# A nanobody against a dinitrogenase cofactor biosynthesis domain

The target was a bacterial protein containing a dinitrogenase iron-molybdenum cofactor biosynthesis domain, and the sequence used may represent just one domain of it.

Target sequence: MKFAFLILGDFNEKTDRALIHGGSAQIIGVADMEEAVHVAKELCTKGIGCIELCGAFGEKGARRIIEATGNTIPIGYITHLAEQDGVYKAAFSN

The binder was a nanobody (VHH) of 113 residues, numbered here sequentially along the chain rather than by an antibody scheme.

Starting sequence: DVQLQASGGGSVQAGGSLRLSCVASQNVSDLLDIGWYRQVPGSQRERVALIMDGAGFYAGSVEGRFTISRDNAKNSIYLQMNNLKPEDSAVYYCRADRGVVYWGQGTQVTVSS

In silico complex, binder last:
Amino acid sequence: MKFAFLILGDFNEKTDRALIHGGSAQIIGVADMEEAVHVAKELCTKGIGCIELCGAFGEKGARRIIEATGNTIPIGYITHLAEQDGVYKAAFSN
Amino acid sequence: DVQLQASGGGSVQAGGSLRLSCVASQNVSDLLDIGWYRQVPGSQRERVALIMDGAGFYAGSVEGRFTISRDNAKNSIYLQMNNLKPEDSAVYYCRADRGVVYWGQGTQVTVSS
């Protein structure tokens, strides 16, 4: 099964890609939801088996990716334990 | 259909500050993302700052100098721009994604040496 992990940040989806293990998994940086949707559709046309999303996408972002990929492949997103809420806020509040 | 109204641009000297405002016609919490992009003539628009799922994300060139914030009661987002540099001069656009991308009108920021 081929996996892709999408991360949000100061990225360009055309250049910020890394493959490991001969392309069995890849990490792709996206700048916003529009790039994420574009990348997800591209991955599906190339036979991706699963897309994992960083926590920045949340439930709403994940639902949009599910819709964009036709609800035909696994779409997951990262969550954290509630006790880490303060730690996450401090780290992402610059 | 999302309507976006941007304001707060102007001229400042290097080292100065400006605060941009964007008022949305929809609850900002209902958007997939919302934020600020900028464009210098002859270049593509670039992301400056974005709110997704309540968290702020920044272009590396503005990190530590710019702060994006949200006021849900006013359906508004703000960009506080500190320590402005001439290379920050651009037309700044508010942008929202609700499954379809919507753009506000631009507001000009000009930073002189």

The site on the target combined a hydrophobic patch (L8, M33, A56 and F57) with acidic residues (D10, D32 and E34) and a basic flank (K60 and R64). Nothing here was measured: every structure and every effect on binding was a prediction.

In the starting model, binder M52 lay across the hydrophobic patch, with binder F57 and L32 alongside. Binder D33 hydrogen-bonded to the backbone of target M33, binder Y37 hydrogen-bonded to target D32, and binder R95 formed salt bridges with target D32 and E34.

Each candidate carried one or two edits to the binder and was compared with the baseline, the best design up to that point. Only a favored candidate replaced the baseline.

## CDR1 and CDR2 around target M33

D33K, in CDR1, was strongly disfavored by the calculation. The aspartate had accepted a hydrogen bond from the backbone of target M33, and with lysine the complex could not be modelled reliably. Lysine is longer and cannot accept that bond, which probably outweighed any attraction to the acidic target residues nearby.

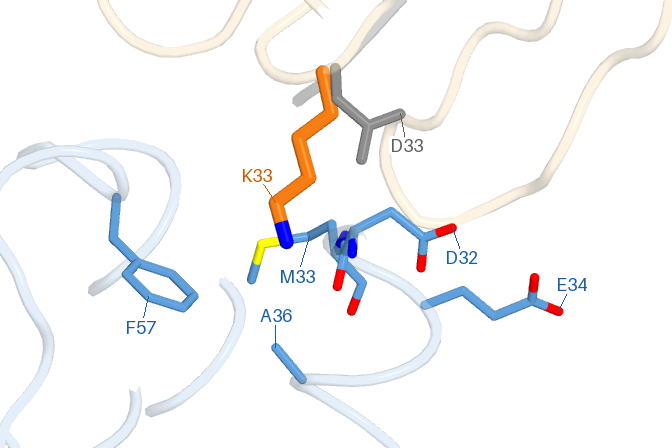
D33K is overlaid on the earlier design's pose near target D32, M33 and E34, with the old side chain gray, the new one orange and target residues blue. Each close-up shows one of several predicted models, with close polar atoms joined by dashes; a bond that most other predictions lack is treated as absent in the text.

The pair D33N and D53G was also heavily disfavored, and gave no dependable binding geometry. Binder D53, in CDR2, had only grazed target G55 through G58. Asparagine keeps roughly the shape of aspartate but lacks its charge, while glycine loosens a loop; either change could have been responsible.

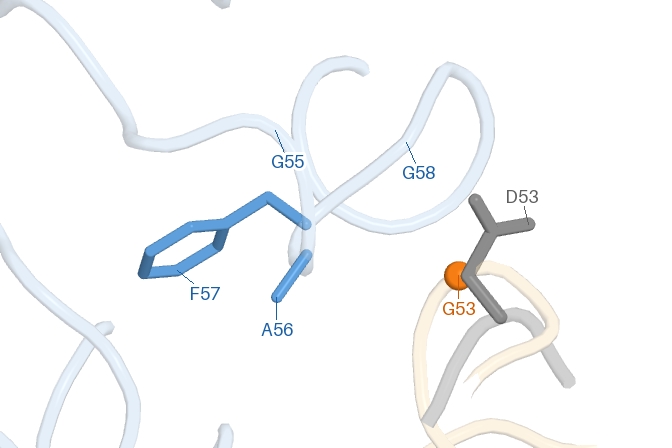
D53G is shown beside target G55, A56, F57 and G58.

The calculation disfavored L32I, in CDR1. Leucine had rested against target M33, K60 and R64, whereas isoleucine lost K60. Binder D97 gained contact with target M33 and the backbone of binder G99 bonded to target R64, without rescuing the candidate. Branching closer to the backbone seemed to fit this surface less well.

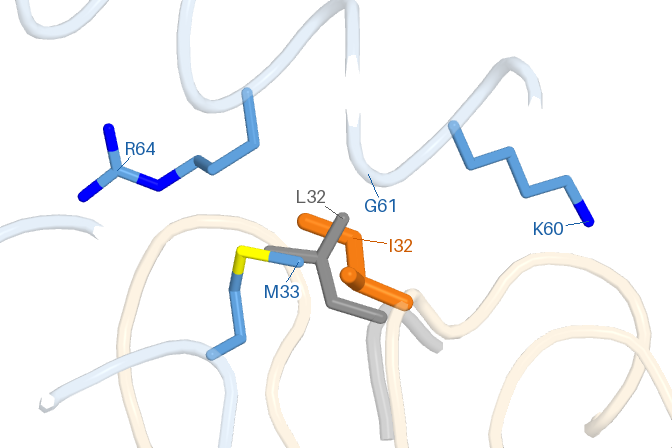
L32I is shown with target M33, K60, G61 and R64.

M52I, in CDR2, was disfavored as well. Methionine had spread over target L8, D32, M33, A56 and F57, but isoleucine reached only L8. Both residues are hydrophobic, so the likely difference was the length and flexibility that let methionine follow the patch.

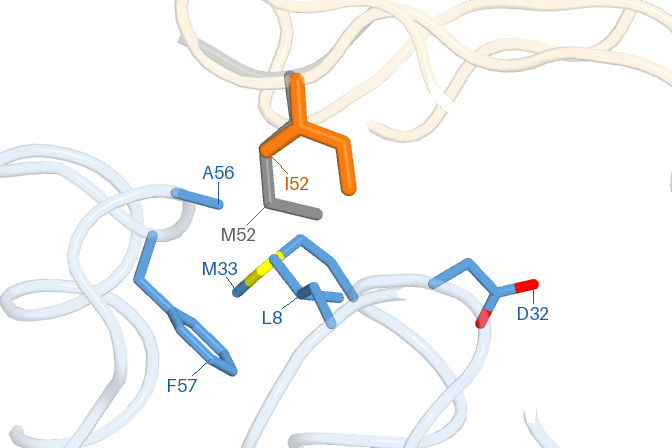
M52I is shown with target L8, D32, M33, A56 and F57.

With D53I, the calculation again preferred the baseline. Isoleucine settled against target G58, where aspartate had made only glancing contact, but neighboring binder M52 lost target D32 and A56. A nonpolar side chain may have been a poor partner for this stretch of target backbone.

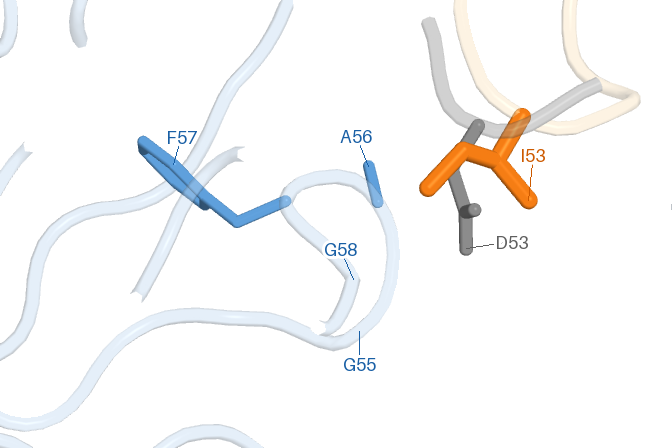
D53I is shown beside target G55, A56, F57 and G58.

## CDR3 and the margins of the site

D97Y, in CDR3, was disfavored by the calculation. Aspartate had skimmed target M33 and E34, while tyrosine lay against both and reached target R64, with which it formed a hydrogen bond. Binder M52 lost target D32, but the contacts offered no clear explanation. A larger footprint did not by itself improve the prediction.

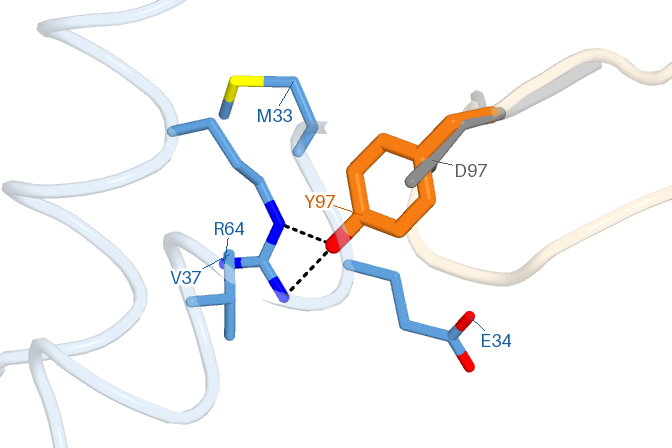
D97Y is shown with target M33, E34, V37 and R64.

The calculation was indifferent to Y58F, in CDR2. Tyrosine had brushed target D10, and phenylalanine leaned on target N94 instead. The hydroxyl apparently contributed little in this baseline, and the edit was not kept.

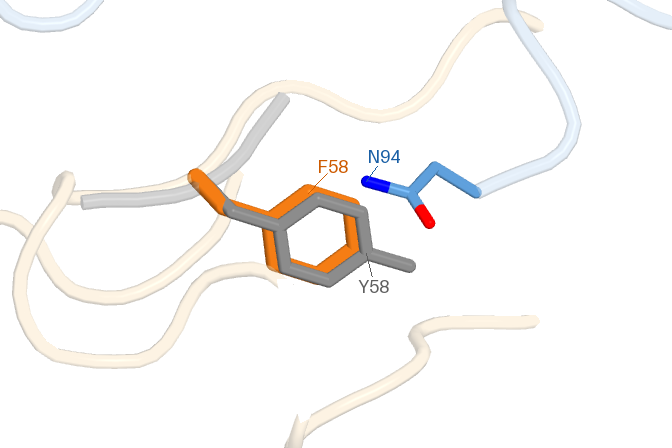
Y58F is shown next to target N94.

Together, L32D and D33Y were strongly disfavored, leaving the binder without a reliable placement. One edit put a charge where leucine had covered target M33, K60 and R64, and the other replaced the aspartate bonded to the target M33 backbone with a bulky ring. Both were plausible causes.

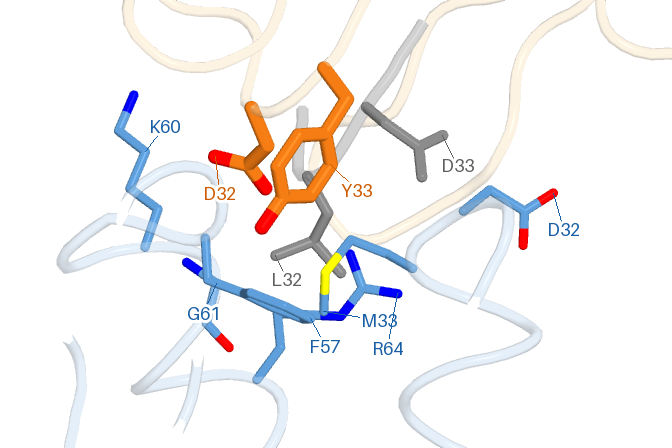
L32D and D33Y are shown with target D32, M33, F57, K60 and R64.

G99R, in CDR3, came out disfavored. Glycine had sat just within reach of target R64. Arginine formed a salt bridge with target E67 but also brought its positive charge close to R64, so repulsion or crowding may have cancelled the gain.

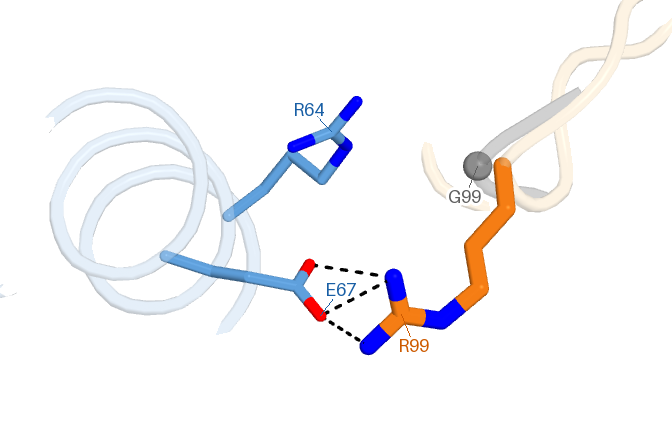
G99R is shown with target R64 and E67.

The CDR1 pair V28I and I34M was neither favored nor disfavored. Neither position held a lasting contact with the target, before or after. Elsewhere, binder L31 and D53 gained polar contacts with target K60, while binder M52 lost target D32 and A56. These shifts may have balanced, and the baseline stood.

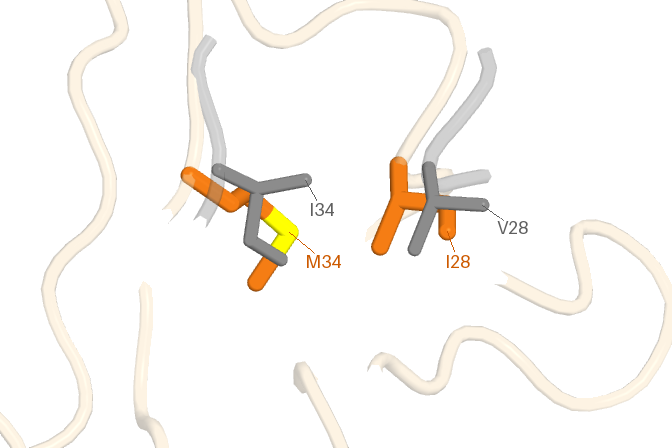
V28I and I34M are shown, with no target residue close enough to be drawn.

G99K was disfavored by a wide margin. Replacing the glycine near target R64 left no trustworthy model of the complex. Lysine, like arginine, would add bulk and positive charge there, though the contacts could not explain why it fared so much worse.

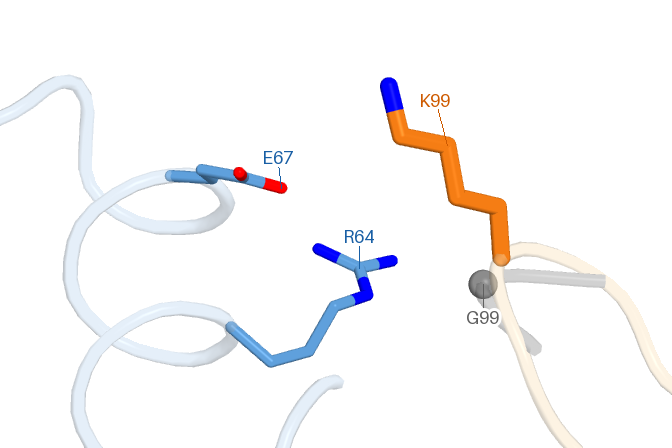
G99K is shown with target R64 and E67.

## CDR2 and CDR3 along the rim

G56I, in CDR2, made no appreciable difference to the calculation and was not retained. Glycine had lightly touched target F92, and isoleucine found no consistent partner. The position evidently tolerated a side chain, but this one added no direct contact.

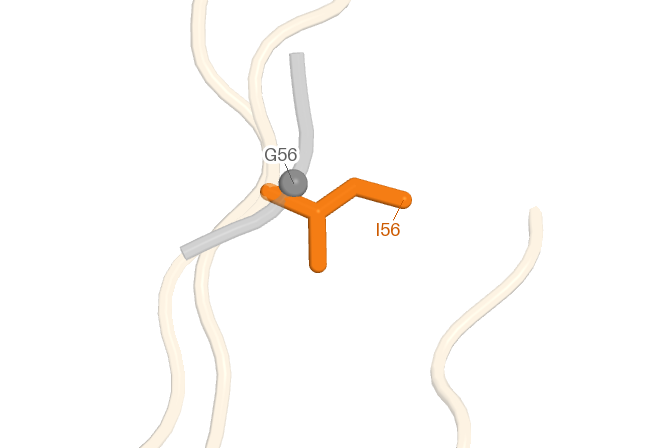
G56I is shown, with no target residue near enough to be drawn.

G56Y was favored by the calculation and became the baseline. Unlike glycine or isoleucine, tyrosine lay against target S93 and N94, at the end of the chain. Binder Y58 gained a hydrogen bond to target N94 and binder R47 a salt bridge to target D10, although binder M52 lost target F57. The long, flat side chain probably helped by spanning a gap that isoleucine could not.

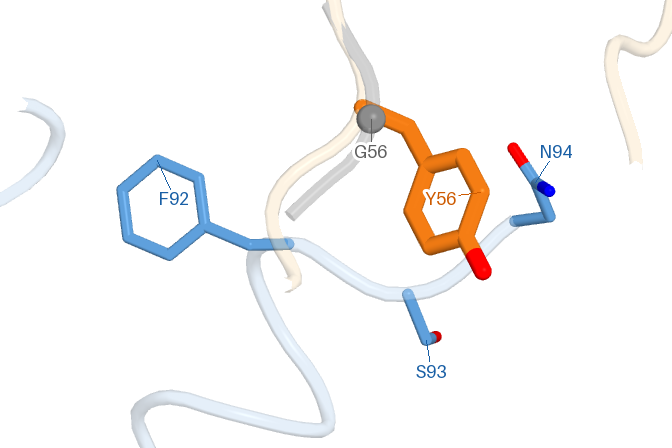
G56Y is shown with target F92, S93 and N94.

On this new baseline, G99E was disfavored. Glutamate might have been expected to pair with target R64, which glycine had just skirted, yet it made no persistent target contact. Since both signs of charge had fared poorly, the loop may have depended on the small size or backbone freedom of glycine.

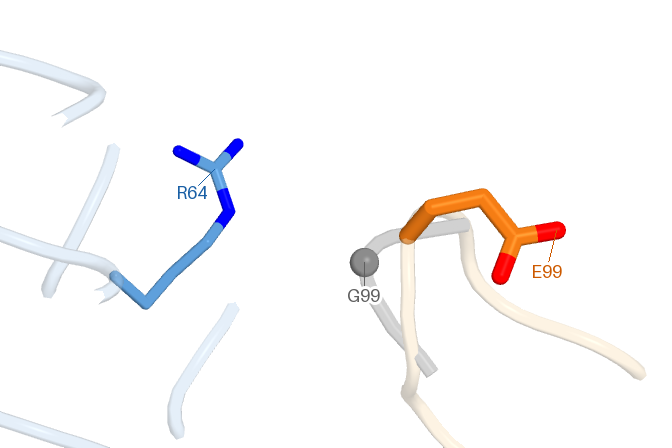
G99E is shown near target R64.

The calculation favored A55F with A59Y, both in CDR2, and the pair was carried forward. The alanines had made only marginal contact, with target F92 and D10 respectively. Binder F55 now nestled against target G55, A56 and F92, while binder Y59 covered target D10 and A31 and hydrogen-bonded to the A31 backbone.

Binder R47 gave up its backbone bonds to target G9 and A31 and moved its salt bridge from target D10 to D32, and the backbone of binder L31 bonded to target K60. Both rings appeared to fill unused space, but their separate contributions were unknown.

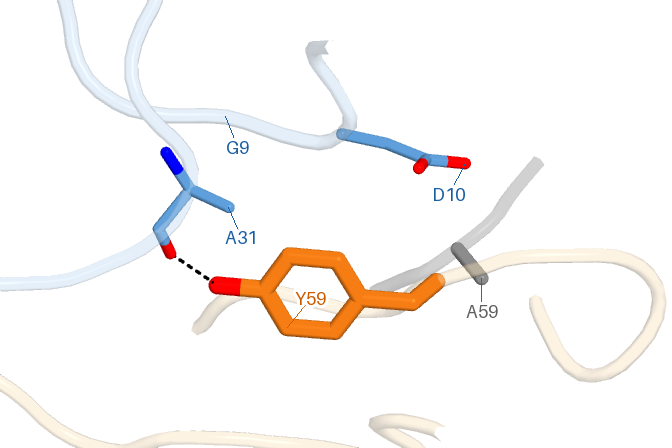
A59Y is shown with target G9, D10 and A31.

## The hydrophobic patch and its neighboring backbone

D33T combined with D53R was sharply disfavored. Threonine hardly reached target M33 and lost the backbone hydrogen bond. Arginine, replacing a loosely engaged aspartate, bonded to the backbone of target G55 and lay against target G58. Meanwhile binder S29 and L31 lost their bonds to target K60, and binder Y37 its bond to target D32. The result fitted a need for aspartate at binder position 33, although arginine could have shared the blame.

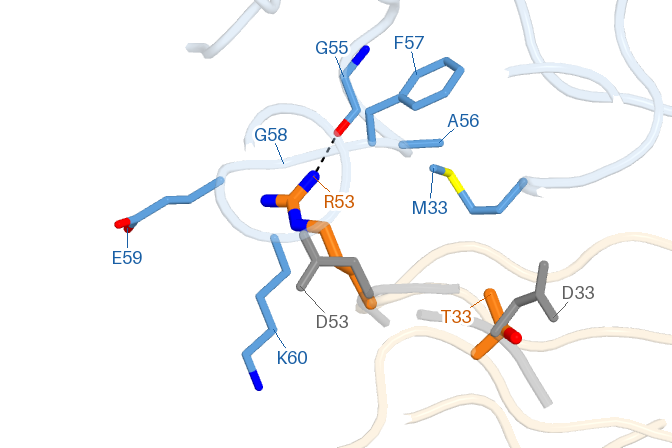
D53R and D33T are shown with target M33, G55, A56, G58 and K60.

The calculation strongly disfavored M52W paired with D97Y. Tryptophan kept methionine's contacts with target L8, D32 and M33, added target A56 and F57, and bonded to the A56 backbone. Tyrosine made firmer contact than aspartate with target M33 and E34. However, binder S29 and L31 let go of target K60, and binder F55 of target G55. The added bulk may have shifted the binder, but D97Y had already been disfavored alone, so tryptophan could not be singled out.

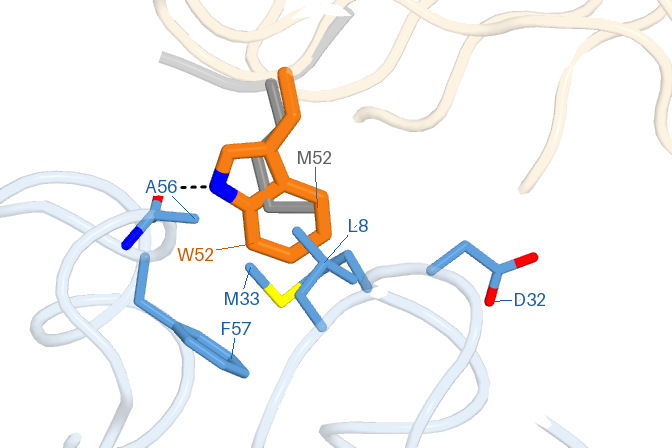
M52W is shown with target L8, D32, M33, A56 and F57.

D53N with G54D, both in CDR2, was favored by the calculation and became the baseline. Aspartate 53 of the binder had only hovered over target A56 through K60, whereas asparagine hydrogen-bonded to the backbone of target A56 and F57. Binder M52 regained target F57 while losing target D32. Binder position 54 had no stable target contact with either residue. An amide can donate hydrogen bonds to backbone carbonyls, which a carboxylate cannot, so it offered a plausible explanation, though G54D could also have helped by shaping the loop.

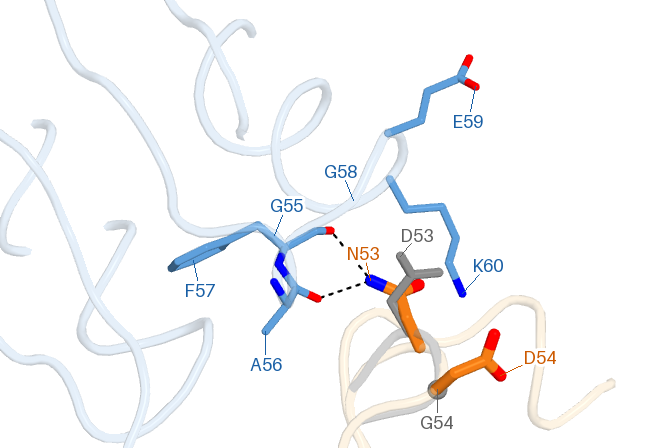
D53N and G54D are shown beside target G55, A56, F57, G58 and K60.

F55L together with Y58S was strongly disfavored by the calculation. Leucine kept phenylalanine's contacts with target A56 and F92 but lost target G55. Serine lost tyrosine's hydrogen bond to target N94 and merely brushed target D10. The effect spread inward, as binder M52 lost target A56 and F57 and binder F57 lost target A56. One or both rings probably helped seat CDR2 over the patch.

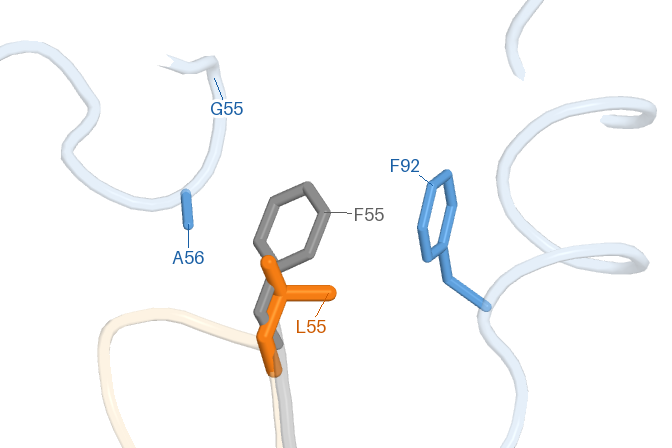
F55L is shown with target G55, A56 and F92.

## The interface as a whole

The best design carried D53N, G54D, A55F, G56Y and A59Y, all in CDR2. The calculation favored it over the start by a large margin and modelled its interface with confidence.

Final sequence: DVQLQASGGGSVQAGGSLRLSCVASQNVSDLLDIGWYRQVPGSQRERVALIMNDFYFYYGSVEGRFTISRDNAKNSIYLQMNNLKPEDSAVYYCRADRGVVYWGQGTQVTVSS

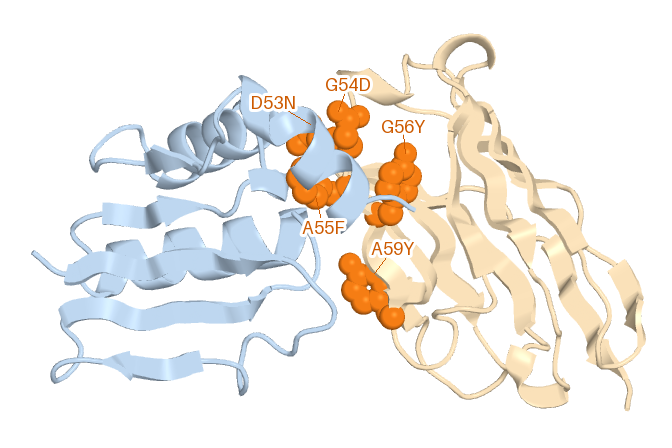
The whole final complex is shown with the target pale blue, the binder pale orange and the side chains that differ from the start as orange spheres.

At the center, the predictions favored keeping binder L32 against target M33, K60 and R64, and flexible binder M52 across the hydrophobic patch. They also favored aspartate at binder position 33, bonded to the target M33 backbone, despite the like charge of target D32 close by. Every candidate that replaced it fared far worse, although only lysine was tried alone. Binder Y37, R47 and R95 supplied polar partners for target D32, E34 and E35, and binder F57 covered target L8, G9 and A56, but these positions were never edited.

Around that center, the predictions favored aromatic side chains in CDR2: binder Y56 toward target N94 and, as a pair, binder F55 toward target F92 and binder Y59 toward target D10 and A31. They also favored a small amide at binder position 53, in company with binder D54, facing the backbone of target A56 and F57.

The changes to avoid, according to the predictions, were isoleucine at binder positions 32, 52 or 53, tyrosine at 97, long charged residues in place of glycine 99, and removal of the rings at 55 and 58 together. New contacts tended to be favored when they extended the rim and left the central packing and the CDR1 hydrogen bonds in place.